The target is the transcription factor Pcc1 from a Desulfurococcaceae archaeon.

Target sequence: MRLGITYRVRADSSVLNALHRALVPEILSLPSTCTGEVSTTQSDLVILVECSSLSKLRAVNNNLIGLVILLLRIVGELSNDRDST

Starting nanobody, numbered sequentially along the chain: QVQLQESGGGLVQAGGSLTLSCAVSGLTFDIYTMGWFRQAPGKEREFVAAISLSGRSTYYTDSVKGRFTISRDNAKNTVFLQMNSLKPEDTAVYYCAASTYVSSDGNFDESKFQYWGQGTQVTVSS

Here is the predicted structure of the unmutated complex.
């Protein structure tokens, strides 16, 4: 059974570029039971992941979403607290 | 304005070597997968090599493995193709290409690449 999730992240291009840099290694290191792809435009980043089972998809999804949320928090904190450099 | 500009092509004897360069401007270079494609007369353009954003992963078509090496310098916005042990069948116009698209299956279809250079001619004489 092939199961897939697509994410679309809408943000400023600098945020999307940072996400893209972090997500590419994760896409390239997916287990053989999954496939994935990522691309970005000026306004969107799109990730697609497909896996052979729900348990595999859940594991990959938890890792990817955790990374996305972590990076969005870091970028948000740096934007708000840039004077703490 | 995005520009990809290849250089380093020319005439070389079989068994020889050439280094192609592609200077890139108008992009945030370090978020792009860079690739080399080639087109021989009367044939479709084919994938040669690709390199990931950081340079950690490289990919080659079977006919060039062990002979060609792709590399990049993100500080200089440049991608390179070192071509060794050249054969007459390597004769082609070589194109530099760029894309933010990345796939885990390593499939490098030319339709996935957004930006292209003008091409540089490589001719390998027997």
């Amino acid at each position: 059974m092939r199961l897939g999730i697509t994410y679309r992240v809408r943000a400023d291009s600098s945020v999307l570029n940072a996400l893209h840099r972090a997500l590419v290694p994760e896409i390239l290191s997916l287990p053989s039971t999954c496939t994935g792809e990522v691309s970005t435009t000026q306004s969107d980043l799109v990730i697609l992941v497909e896996c052979s089972s729900l348990s595999k998809l859940r594991a990959v999804n938890n890792n990817l979403i955790g990374l996305v949320i972590l990076l969005l928090r870091i970028v948000g904190e740096l934007s708000n607290d840039r004077d703490s450099t | 304005q995005v520009q990809l500009q290849e250089s380093g092509g020319g005439l070389v004897q079989a068994g020889g070597s050439l280094t192609l360069s592609c200077a890139v401007s108008g992009l945030t270079f370090d978020i792009y997968t860079m690739g080399w494609f080639r087109q021989a007369p009367g044939k479709e353009r084919e994938f040669v090599a690709a390199i990931s954003l950081s340079g950690r992963s490289t990919y080659y078509t079977d006919s060039v493995k062990g002979r060609f090496t792709i590399s990049r310098d993100n500080a200089k916005n440049t991608v390179f193709l070192q071509m060794n042990s050249l054969k007459p069948e390597d004769t082609a116009v070589y194109y530099c290409a760029a894309s933010t698209y990345v796939s885990s299956d390593g499939n490098f279809d030319e339709s996935k690449f957004q930006y292209w250079g003008q091409g540089t001619q490589v001719t390998v004489s027997s």

All structures and outcomes here are a model's predictions, and none has been checked by experiment.

## Step 1: Position 52 in CDR2

The binder change Ser52→Ala removes a hydroxyl from a residue that only grazes the target's Leu28. Computed binding stays about level with the starting design, so the change is not kept. Ala52 makes no lasting target contact, and the hydroxyl probably contributes little.

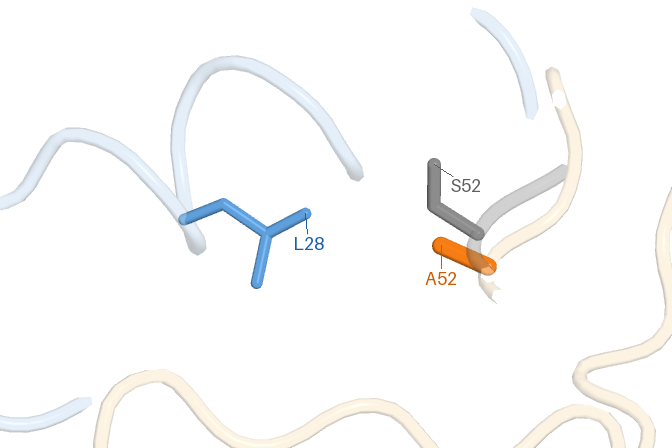
Ser52→Ala beside target Leu28, with the old side chain in gray, the new one in orange and the target residue in blue. These views use one predicted model apiece and draw its polar contacts as dashes; the text goes by what most predictions agree on, which may be fewer bonds.

## Step 2: Neighbours in CDR1

Asp30→Trp/Ile31→Leu replaces an aspartate that forms a salt bridge with target Arg21 and an isoleucine that rests against target Asn17 and Arg21. The pair is predicted to diminish binding sharply and is dropped. The model cannot place this variant reliably. Losing the charge pair is a plausible cause, but the two changes cannot be judged separately.

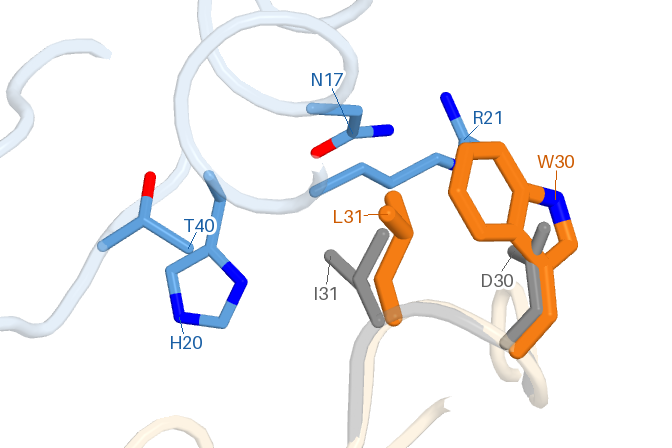
Asp30→Trp/Ile31→Leu laid onto the earlier pose, near target Asn17, His20, Arg21 and Thr40.

## Step 3: Positions 28 and 103

In Thr28→Ser/Ser103→Tyr, both original residues make only glancing contact: Thr28 with target Asn17 and Arg21, and Ser103 with target Ile27, Leu28, Gly36 and Glu37. The variant is far less likely to bind, by the model, and is set aside. No dependable binding arrangement emerges. Tyrosine may be too bulky here, though the change at 28 could also contribute.

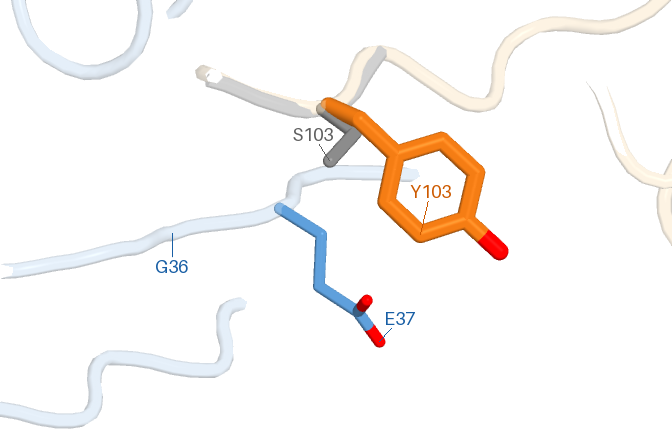
Ser103→Tyr beside target Gly36 and Glu37.

## Step 4: Threonine at 104

Ser104→Thr adds a methyl group in CDR3. The serine lies against target Ile27 and hydrogen-bonds to the backbone of target Gly36 through both its own backbone and its hydroxyl. The modelled interaction gets weaker, so serine stays.

Thr104 preserves these interactions and also presses against target Thr35 and Gly36, while binder Ser103 gains contact with target Glu37. More contact need not mean a better fit: the branched side chain may sit awkwardly against the target's strand.

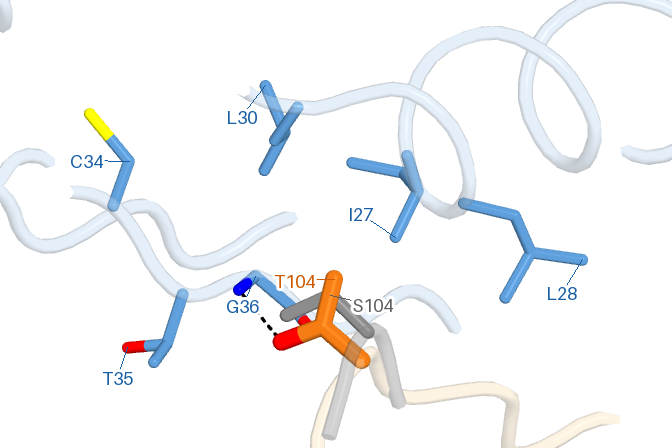
Ser104→Thr among target Ile27, Thr35, Gly36 and their neighbours.

## Step 5: Glycine at 104

Ser104→Gly removes the side chain that meets target Ile27 and bonds to target Gly36. Computed binding goes down steeply, and the change is rejected. Only the hydrogen bond between the two backbones survives at this position. The lost side-chain contacts probably matter, and glycine may also loosen the loop.

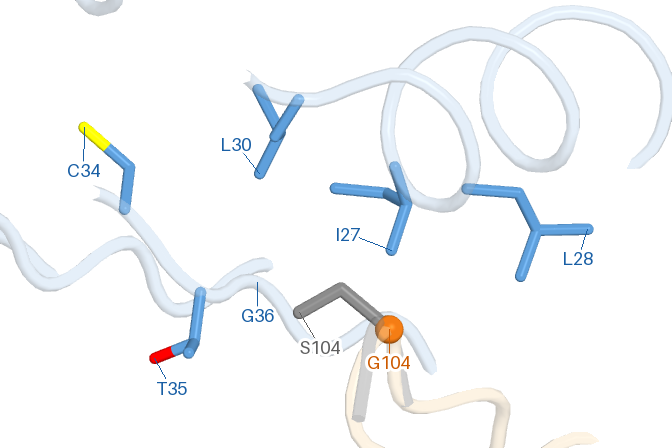
Ser104→Gly with target Ile27, Gly36 and surrounding residues.

## Step 6: Valine at 104

Ser104→Val puts a branched hydrocarbon where serine contacts target Ile27 and Gly36. This is predicted to impair binding severely and is not adopted. The model finds no convincing placement. Valine has nearly the shape of threonine but fares worse, which points to a role for the hydroxyl.

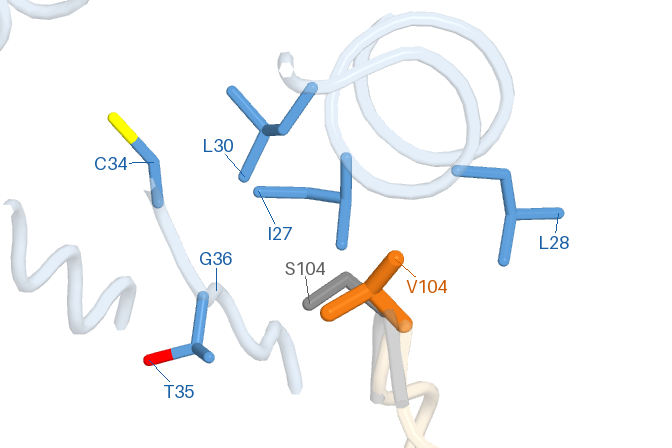
Ser104→Val near target Ile27, Cys34, Thr35 and Gly36.

## Step 7: Glutamate at 104

Ser104→Glu brings a longer, charged side chain to serine's place beside target Ile27 and Gly36. The modelled interaction gets much weaker, and serine is retained. The new contacts are uncertain. A carboxylate cannot donate a hydrogen bond as a hydroxyl can, and it may also be too large for the space.

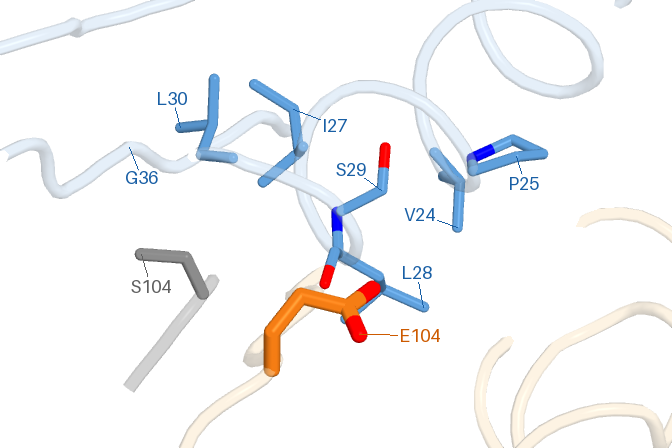
Ser104→Glu laid onto the earlier pose, near target Val24, Ile27, Leu28 and Gly36.

## Step 8: Proline at 31

Ile31→Pro alters the CDR1 residue lying against target Asn17 and Arg21. By the model, the variant is much less likely to bind, so it is discarded. Pro31 has no stable target contact, and binder Leu53 loses its contact with target His20, although binder Gln114 gains a hydrogen bond to the backbone of target Thr40. These distant effects suggest that the rigid proline shifts how the whole nanobody sits.

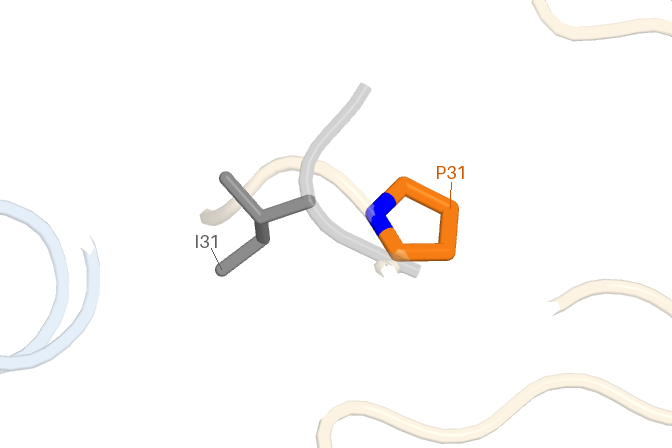
Ile31→Pro with the old binder laid onto the new pose, and no target residue near enough to draw.

## Step 9: Glutamine at 31

Ile31→Gln swaps the hydrocarbon touching target Asn17 and Arg21 for an amide. Predicted binding is essentially unchanged, and isoleucine stays. Gln31 hydrogen-bonds to the backbone of target Asn17 and to target Arg21. Beside these polar residues, hydrogen bonds apparently make up for the lost packing.

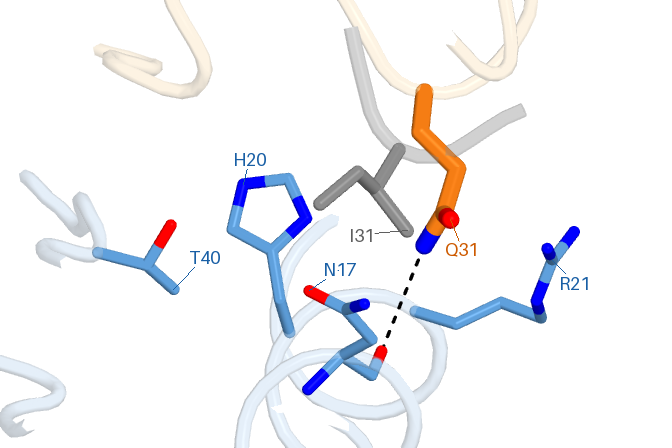
Ile31→Gln beside target Asn17, His20, Arg21 and Thr40.

## Step 10: Aspartate at 101

Tyr101→Asp replaces a CDR3 tyrosine that lies across target Glu37 and Ser39 and hydrogen-bonds to that glutamate. Computed binding falls a long way, and the change is dropped. No reliable complex is predicted. Aspartate gives up the ring's broad surface and would put a negative charge near target Glu37, and either could explain the loss.

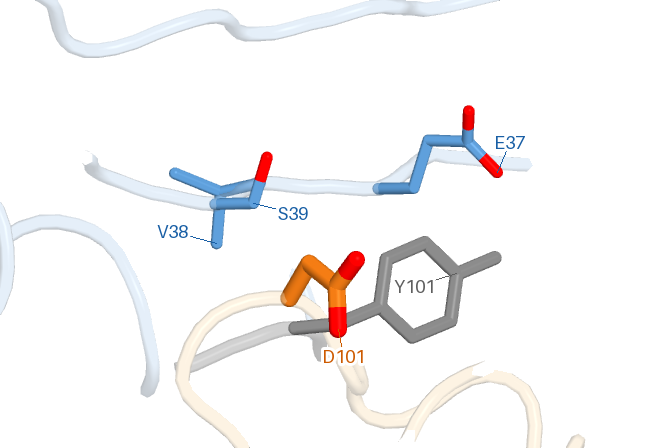
Tyr101→Asp laid onto the earlier pose, along target Glu37, Val38 and Ser39.

## Step 11: Positions 57 and 102

Ser57→Asp/Val102→Leu alters CDR2 and CDR3 together. Ser57 just brushes target Leu28, while Val102 nestles against target Val24 and Leu28 and shares a backbone hydrogen bond with target Val38. The pair is predicted to impair binding greatly and is not kept. The binder's position becomes uncertain. Leucine may overfill valine's space, or aspartate may be unwelcome near the hydrophobic target Leu28.

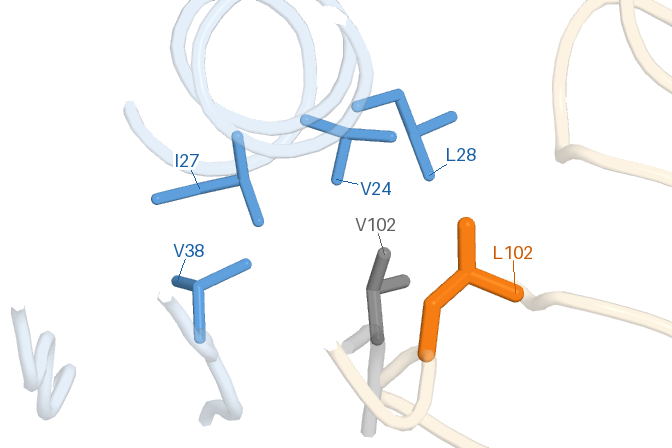
Val102→Leu laid onto the earlier pose, among target Val24, Ile27, Leu28 and Val38.

## Step 12: Proline at 104

Ser104→Pro places a ring where serine touches target Ile27 and bonds to target Gly36. The modelled interaction becomes far weaker, so serine remains. The model settles on no clear arrangement. Proline lacks both the hydroxyl and a backbone NH, which probably disrupts pairing with the target's strand.

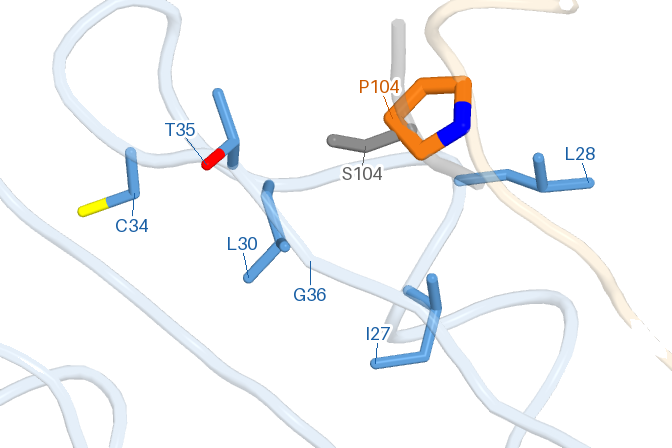
Ser104→Pro beside target Ile27, Thr35 and Gly36.

## Step 13: Leucine at 104

Ser104→Leu exchanges the serine next to target Ile27 and Gly36 for a larger hydrophobic residue. It is predicted to diminish binding heavily and is rejected. There is no trustworthy pose to inspect. Despite the hydrophobic target residues nearby, this position seems to need a small side chain with a hydroxyl.

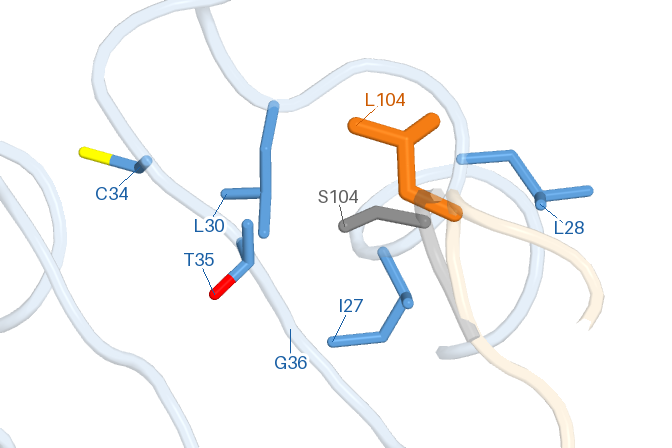
Ser104→Leu near target Ile27, Leu28, Leu30 and Gly36.

## Step 14: Glutamate at 30

Asp30→Glu lengthens the side chain that forms the salt bridge with target Arg21. Computed binding goes down sharply, and aspartate stays. Glu30 still makes the bridge, and binder Gln114 gains a hydrogen bond to the backbone of target Thr40. These contacts do not explain the loss, though the same Gln114 bond appears with Pro31 and may signal a shifted binder.

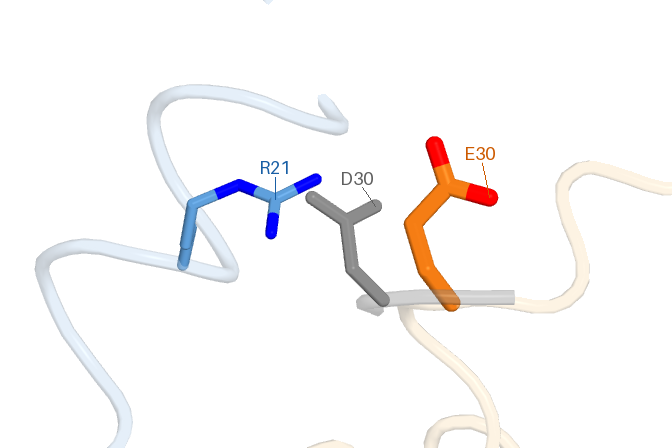
Asp30→Glu beside target Arg21.

## Step 15: Positions 30 and 100

Asp30→Leu/Thr100→Ile makes two polar residues hydrophobic. Asp30 pairs with target Arg21. Thr100 rests on target His20, bonds to it through its own backbone, and hydrogen-bonds through its hydroxyl to the backbone of target Thr40. The variant is far less likely to bind, by the model, and is dropped. It cannot be placed with confidence. Losing the salt bridge, the hydroxyl or both may be responsible.

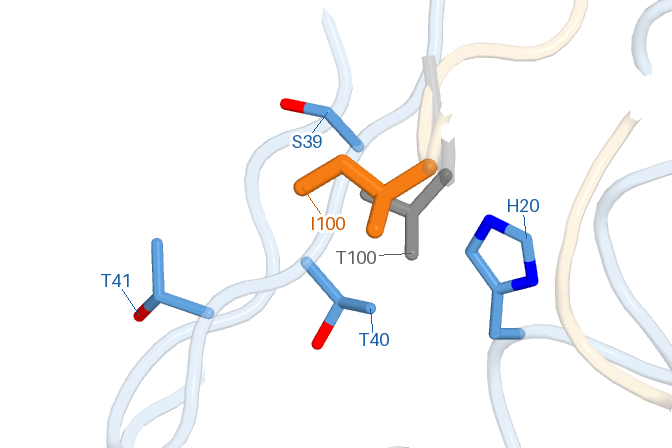
Thr100→Ile laid onto the earlier pose, near target His20, Ser39, Thr40 and Thr41.

## Step 16: Neighbours in CDR3

Val102→Trp/Ser103→Thr enlarges two adjacent residues. Val102 contacts target Val24, Leu28 and Val38, while Ser103 only skims target Ile27, Leu28, Gly36 and Glu37. The modelled interaction weakens greatly, leaving the starting nanobody as the best design so far. No well-defined complex results. Crowding at 102 would fit both this result and step 11, but neither tests that position alone.

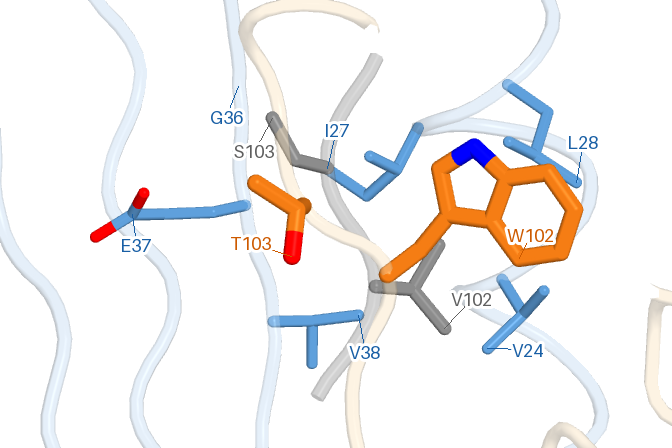
Val102→Trp/Ser103→Thr laid onto the earlier pose, near target Val24, Leu28, Glu37 and Val38.

## Step 17: Positions 57 and 99

Ser57→Thr/Ser99→Thr adds a methyl group to each of two serines. Ser57 lightly touches target Leu28, and Ser99 has no persistent target contact. The pair is predicted to improve binding, and this variant becomes the best design so far. Neither threonine contacts the target consistently, so the interface offers no explanation. The branched residues might steady the loops, but neither can be credited individually.

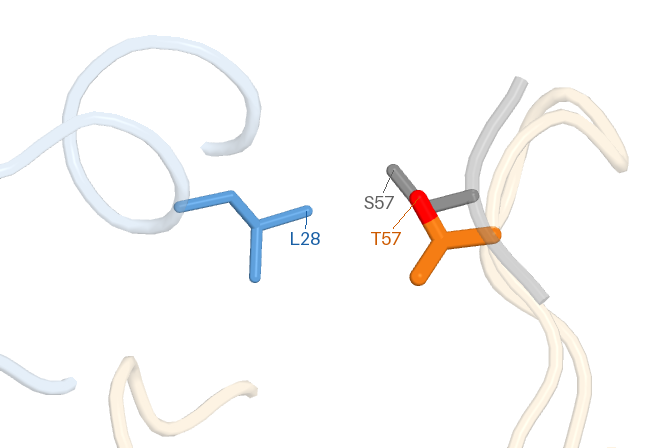
Ser57→Thr beside target Leu28.

## Step 18: Tyrosine at 108

Phe108→Tyr, made with Thr57 and Thr99 in place, adds a hydroxyl to a CDR3 residue with no regular target contact. Computed binding holds roughly steady, and phenylalanine is retained. Tyr108 does not engage the target either, which probably explains the lack of effect.

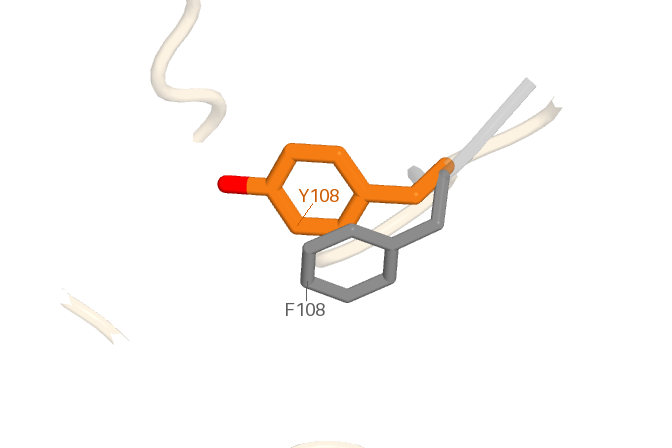
Phe108→Tyr, with no target residue close enough to show.

## Step 19: Arginine at 105

Asp105→Arg reverses the charge of a CDR3 residue that makes no sustained target contact. The change is predicted to boost binding over the best design so far and is kept. Arg105 lies against target Thr35, so its longer side chain may help by extending contact along the strand. Charge could also matter, but no salt bridge is seen.

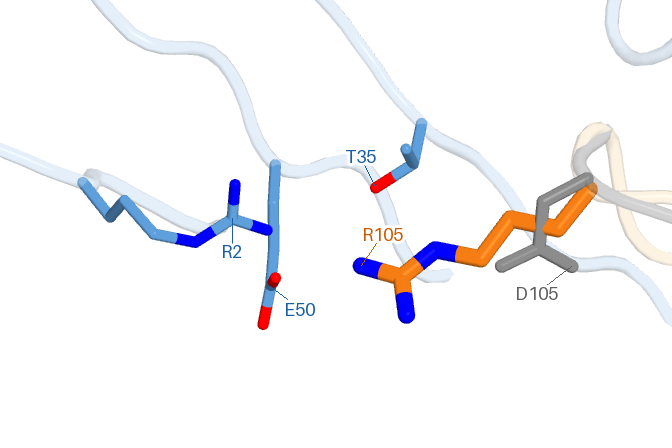
Asp105→Arg with target Arg2, Thr35 and Glu50.

## The resulting design

The best design overall carries Ser57→Thr/Ser99→Thr/Asp105→Arg. It is predicted to bind far better than the starting nanobody, and its interface is modelled with confidence.

Final sequence: QVQLQESGGGLVQAGGSLTLSCAVSGLTFDIYTMGWFRQAPGKEREFVAAISLSGRTTYYTDSVKGRFTISRDNAKNTVFLQMNSLKPEDTAVYYCAATTYVSSRGNFDESKFQYWGQGTQVTVSS

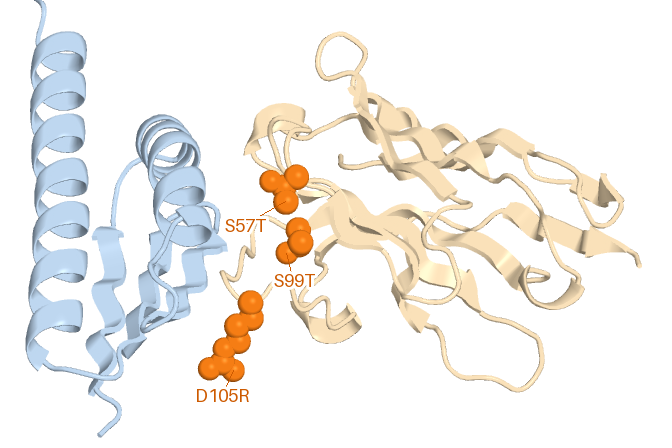
The whole final complex, with the target in pale blue, the binder in pale orange and the side chains that differ from the start as orange spheres.

## What Pcc1 wants from a binder

The predictions favor a CDR3 that pairs its backbone with the target's strand at Gly36 and Val38 while its side chains reach the adjacent helix. The clearest preference is for a small hydroxyl-bearing residue at binder position 104: serine does best, threonine is worse, and glycine, valine, glutamate, proline and leucine are far worse. The model also favors tyrosine over an acid at 101, facing target Glu37. Binder Thr100, bonded to target His20 and Thr40, and the compact Val102, against target Val24 and Leu28, look worth preserving, although their larger replacements appear only in paired changes.

Along the helix, the predictions favor a short acid at binder position 30 opposite target Arg21, where even glutamate is costly. Position 31 accepts isoleucine or glutamine, but proline should be avoided. Binder Leu53 supplies hydrophobic contact with target His20 and Val24, with no alternatives tested.

The computed gains come from around this core: threonines at binder positions 57 and 99, taken together, and an arginine at 105 that reaches target Thr35. The predictions thus favor refining the margins while keeping extra bulk and proline out of the central contacts.